User: The target is a DUF86 domain-containing protein: MSREYNLYLRDILEAIGRIERYTRGMDYEEFLADDLVQDGVIRNLMVIGEAVKLIPEPLKCEHADISWRKIAGMRDILIHAYFGIHNEIVWDVIRNKIPELQVAVRQMLDDEAA

The starting minibinder is: GLEEQLKILEKILEKVEKVDTKSPKALMNANVQITNLLVKFYFTDSPESSSPKGDRVLDKAIQIYIFLLENLAKVIKSPAEYQKLQKELEAEQ

Predicted complex (target, then binder):
């Protein structure tokens, strides 16, 4: 049994939970205006993008509707954001990709516990 | 769609292969183009964009983006300088 990837799945859920708390009730213009929220979101997206790379491919195939490479690619973009953040991409990921990821990861954890 | 994005990527790659890495303006011009492509790619939610071919397009676009940023960091020393040059290039368009 692989216990290691369950830790990555839990890390993903914790990071998603932080992003949801930080951005609750926010629209895009409010996000653009809040450096602290942006920094917190970016840190947690980097955690998510790295952890997603470590999910076994068979599990990802069971959730082919998830844009796995776009989520992982966000981490690659963010680690090189020396000159600034691509906030349009960040916002799209947290609004349109993270909720589906959360559902998939919870399903993976529930299946493992059974 | 993905074929249009691939054609844009190929044009950017040709420009980048010939880019003067000591010219902040040349690097930034290419960086604006690859950034616009990445934004459009992320907002395109289609089976094609999540396919193995779409993944290879994204991977290559990210490689070009990283190459340009690493070279920009050698010639532009602050995010403020970057943003100023970006606005200047947009105004010239």
């Amino acid at each position: 049994m692989s216990r290691e990837y369950n830790l990555y799945l839990r890390d993903i859920l914790e990071a998603i939970g932080r992003i949801e708390r930080y951005t609750r009730g926010m629209d895009y213009e409010e996000f653009l205006a809040d450096d602290l929220v942006q920094d917190g979101v970016i840190r947690n997206l980097m955690v998510i993008g790295e952890a997603v790379k470590l999910i076994p491919e068979p599990l990802k195939c069971e959730h082919a509707d998830i844009s796995w490479r776009k989520i992982a690619g966000m981490r690659d973009i963010l680690i090189h954001a020396y000159f600034g953040i691509h906030n349009e991409i960040v916002w799209d990921v947290i609004r349109n990709k993270i909720p589906e990821l959360q559902v998939a990861v919870r399903q993976m954890l529930d299946d493992e516990a059974a | 769609g993905l074929e249009e994005q691939l054609k844009i990527l190929e044009k950017i790659l040709e420009k980048v292969e010939k880019v003067d890495t000591k010219s902040p303006k040349a690097l930034m011009n290419a960086n604006v183009q690859i950034t616009n492509l990445l934004v459009k790619f992320y907002f395109t939610d289609s089976p094609e964009s999540s396919s193995p071919k779409g993944d290879r397009v994204l991977d290559k676009a990210i490689q070009i983006y990283i190459f340009l940023l690493e070279n920009l960091a050698k010639v532009i020393k602050s995010p403020a300088e970057y943003q100023k040059l970006q606005k200047e290039l947009e105004a010239e368009q």

How does it sit?

Expert: All structures and outcomes here are computed, not measured. On binder helix 2, Y42 nestles among target K70, I77, I89 and V93. Binder helix 3 runs from target R69 past I77 and H80 to F83, which helix 4 also touches. Each round alters the parent sequence, the best design so far.

User: Where does I62T stand relative to the parent sequence?

Expert: Far behind in predicted binding. I62, on helix 3, lies against target G73 and I77, and the variant has no reliable placement. Threonine is probably too small and polar to cover that nonpolar patch.

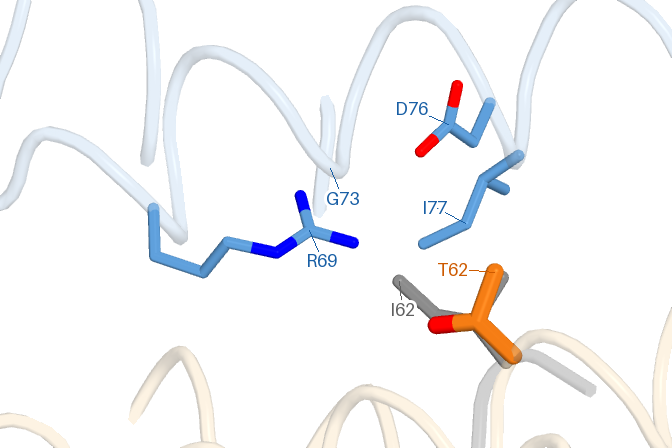
I62T laid onto the parent's pose, with the old side chain gray, the new one orange, and target R69, G73, D76 and I77 blue. The close-ups each come from a single predicted structure, whose polar contacts are dashed; the description keeps to bonds found in a majority of the models.

User: Does I66L with S78H hold the target more tightly?

Expert: No, its predicted grip loosens greatly. In the parent, I66 meets target H80 and loop residue S78 grazes target F83. The variant cannot be placed confidently, and either replacement could be responsible.

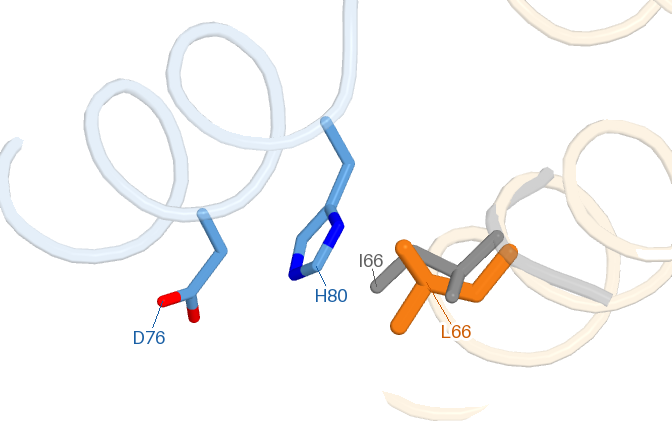
I66L beside target D76 and H80.

User: What is the net effect of L72A?

Expert: Probably a loss in predicted binding. This helix 3 leucine rests on target F83, which alanine scarcely reaches, so some hydrophobic contact may be forfeited.

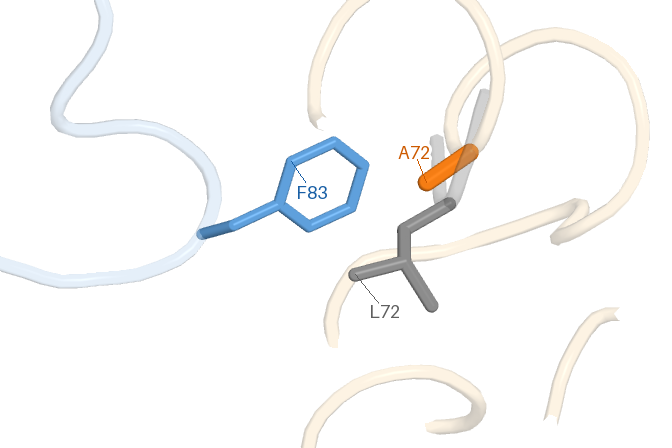
L72A beside target F83.

User: Is T35I a weaker or stronger partner?

Expert: Weaker, as modelled. T35, on helix 2, touches target H86, and the variant has no dependable pose. A larger, nonpolar side chain may fit poorly beside that histidine.

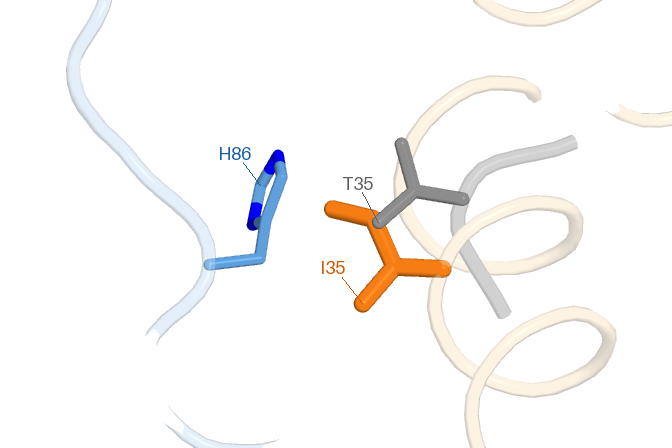
T35I beside target H86.

User: Where does T44W with Y65S stand?

Expert: Far behind, by prediction, with no trustworthy placement. In the parent, T44's backbone hydrogen-bonds to target K70, while Y65 covers target I77 and hydrogen-bonds to H86. Removing that ring could hurt, as could crowding the loop with tryptophan.

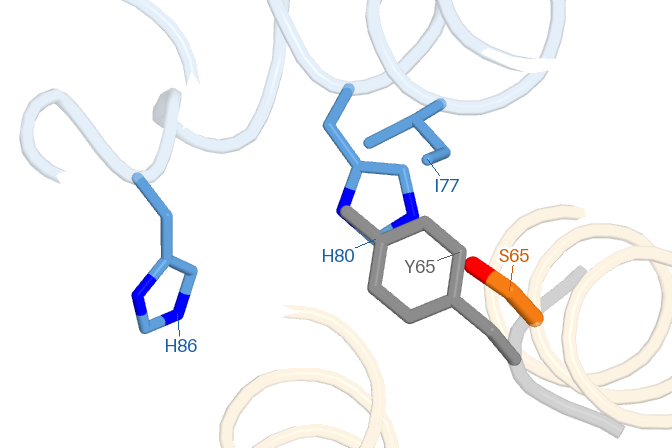
Y65S beside target I77, H80 and H86.

User: Does T44D hold on more tightly?

Expert: Yes, according to the prediction, and it enters the parent sequence. The backbone hydrogen bond to target K70 persists, so contacts do not explain the gain. A negative charge may suit that lysine's neighbourhood.

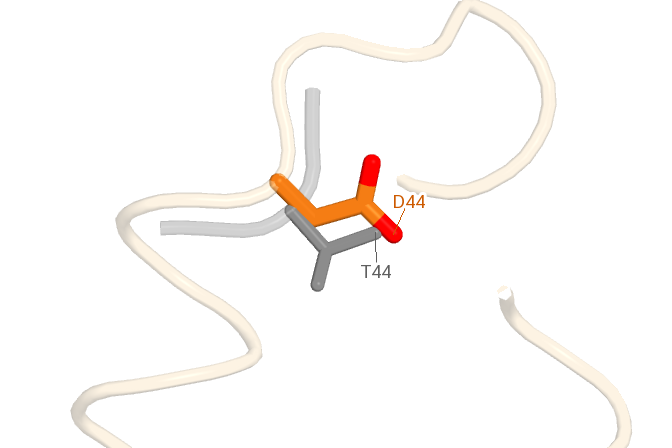
T44D, with no target residue near enough to draw.

User: What is the net effect of D59I?

Expert: A large predicted loss. D59, on helix 3, forms a salt bridge with target R69. Isoleucine cannot pair with that charge, which may be why no convincing pose emerges.

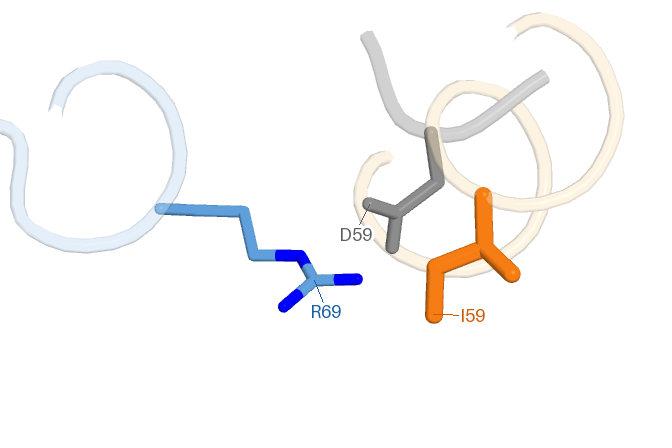
D59I beside target R69.

User: Is L69Q a weaker or stronger partner?

Expert: Stronger, as computed, so it is carried forward with T44D. On helix 3, leucine contacts target H80 and F83, whereas glutamine lies against target Y82, and binder L72 eases off F83. A polar side chain may better suit the edge of this target loop.

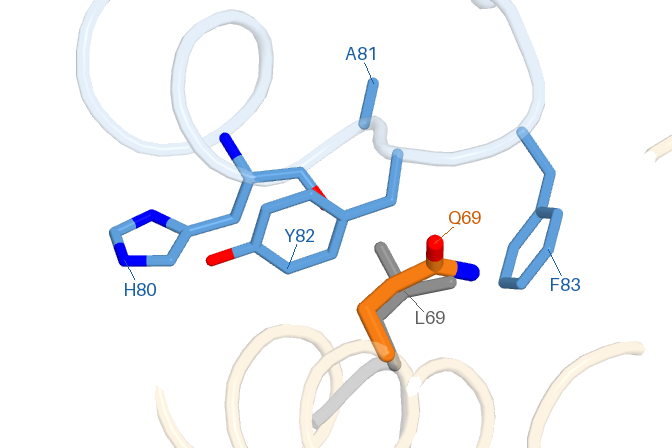
L69Q beside target H80, A81, Y82 and F83.

User: Where does D55Q with Y65F stand?

Expert: Far behind the parent in modelled binding. Q55 still touches target R69 but lacks a complementary charge. F65 keeps target I77 and trades H86 for A81. Elsewhere, binder S50 loses its hydrogen bond to target S67, although binder Q69 and L72 pick up target H80 and F83, respectively. Neither replacement can be blamed alone.

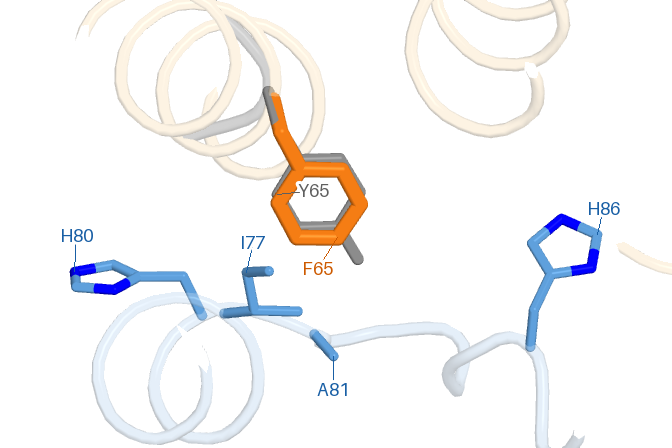
Y65F beside target I77, H80, A81 and H86.

User: Does Q69F with L72F hold on more tightly?

Expert: No, its expected grip is much looser. F69 adds target H80 to its contact with target Y82, and F72 settles against target F83. However, binder A73 and I76 leave F83, and binder Y42 loses a backbone hydrogen bond to target K97. Together, the bulky rings may displace their neighbours.

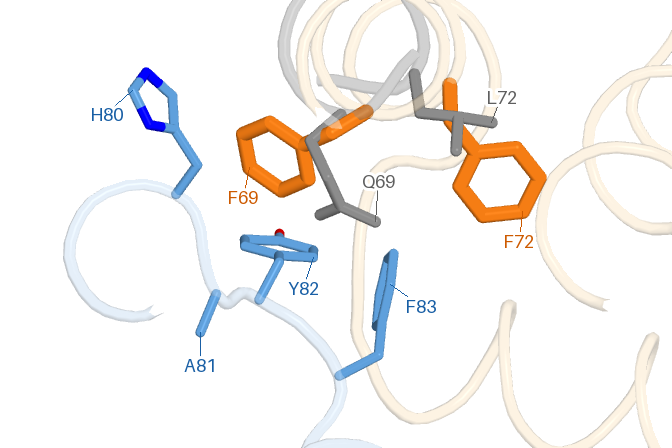
Q69F and L72F beside target H80, A81, Y82 and F83.

User: What is the net effect of L58M?

Expert: A loss in computed binding. Both side chains reach from helix 3 to target R69 and K70, and binder L72 even regains target F83, so the contacts leave this unexplained.

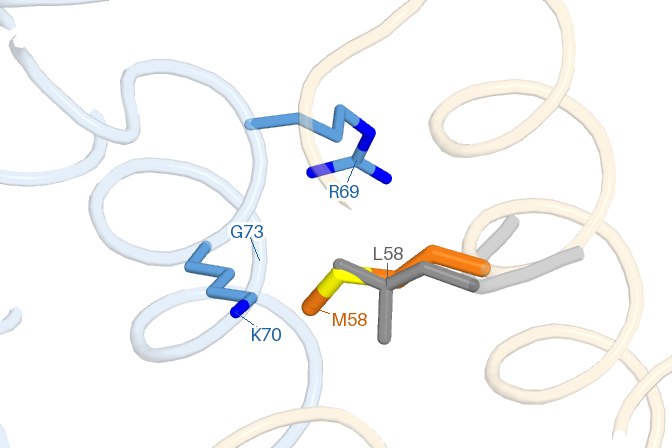
L58M beside target R69, K70 and G73.

User: Is Y42F with Y65F weaker or stronger?

Expert: Weaker, the prediction says. F42 keeps the ring's packing but lacks the hydroxyl that bonds to the backbone of target K70 and M74. F65 again swaps target H86 for A81, and binder Q69 leaves target Y82. Either missing hydroxyl could matter.

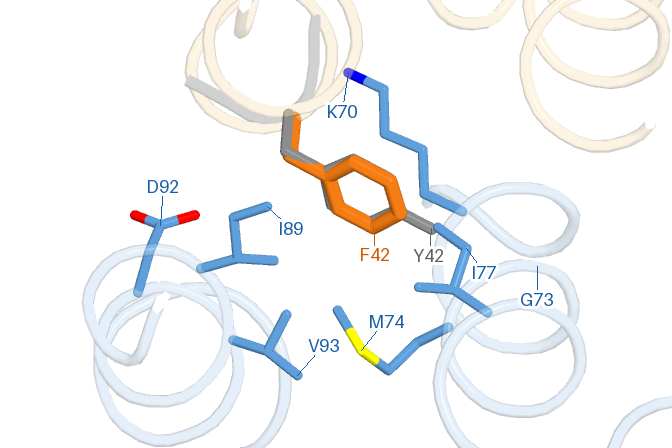
Y42F among target K70, G73, M74, I77, I89, D92 and V93.

User: Where does F41Q with Y42G stand?

Expert: Far behind in predicted binding. F41 touches target K70 and bonds to it through the backbone, while Q41 makes no lasting contact. G42 only brushes K70, and binder F43 shifts from target E88 and D92 to K70. Binder D45 also nears the like-charged target E100. Emptying the tyrosine's pocket is a plausible cause, though it is not isolated.

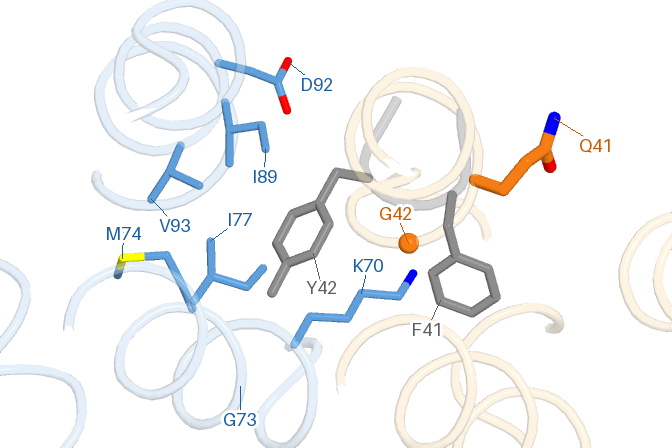
Y42G and F41Q near target K70, M74, I77, I89 and V93.

User: Does F43K with S50K hold on more tightly?

Expert: Yes, as modelled, and both join the parent sequence. On helix 2, F43 lies against the acidic target E88 and D92, whereas K43 forms a salt bridge with E88, which binder V39 now touches too. In the loop, K50 hydrogen-bonds to the backbone of target D65, replacing serine's bond to target S67. Charge pairing plausibly helps, but either lysine could contribute.

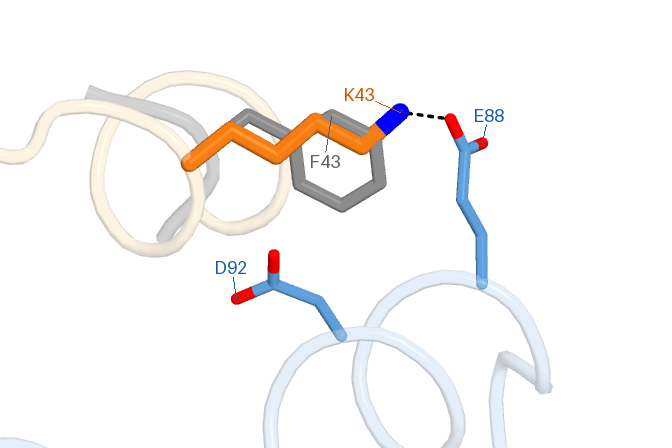
F43K beside target E88 and D92.

User: What is the net effect of F41I?

Expert: Essentially none is predicted, so the parent stays. Isoleucine keeps the backbone hydrogen bond to target K70 without the ring's packing, while binder D45 gains a salt bridge with target K97. These changes may offset each other.

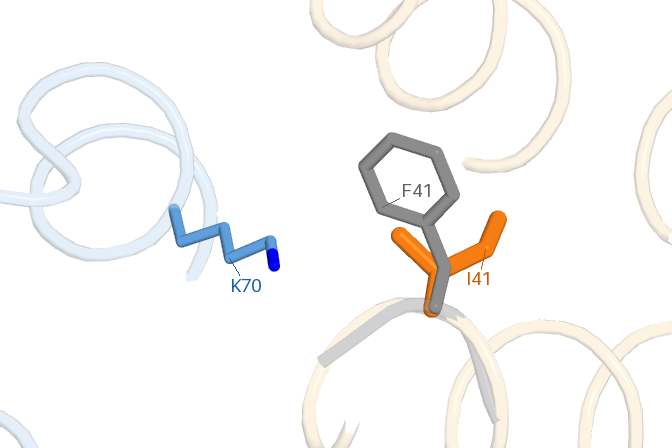
F41I beside target K70.

User: Is the binder's Y82F variant weaker or stronger?

Expert: Apparently neither, by prediction, and the tyrosine stays. Either ring on helix 4 leans on target F83, suggesting the hydroxyl adds little.

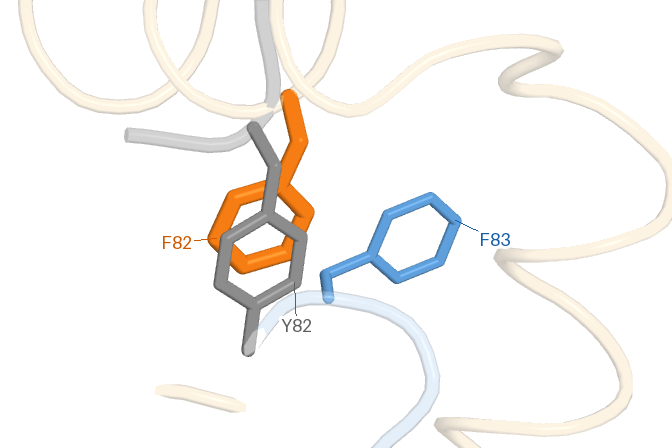
Binder Y82F beside target F83.

User: Which design ranks best overall?

Expert: The one carrying F43K, T44D, S50K and L69Q: GLEEQLKILEKILEKVEKVDTKSPKALMNANVQITNLLVKFYKDDSPESKSPKGDRVLDKAIQIYIFLQENLAKVIKSPAEYQKLQKELEAEQ

Its predicted binding is far better than the starting design's, and its interface is confidently modelled.

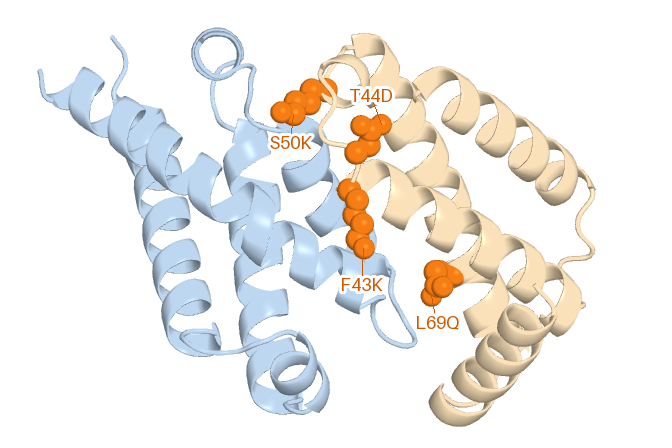
The final complex, with the target pale blue, the binder pale orange, and side chains that differ from the start as orange spheres.

User: What does this target want from a binder?

Expert: The predictions favor a nonpolar centre, with binder I62 over target G73 and I77, and binder L58 along target R69 and K70. They also favor tyrosines at binder positions 42 and 65, both against target I77, although that evidence comes from paired replacements.

Around this centre they favor polar and charged side chains: binder D59 opposite target R69, T35 by target H86, Q69 against target Y82, and aspartate at binder position 44. Binder lysines at 43 and 50, meeting target E88 and D65, are favored as a pair. Binder position 41 tolerates isoleucine, and 82 tolerates phenylalanine.

They disfavor a small polar residue at binder position 62, isoleucine at 35 or 59, methionine at 58, phenylalanines at both 69 and 72, I66L combined with S78H, D55Q combined with Y65F, and probably alanine at 72.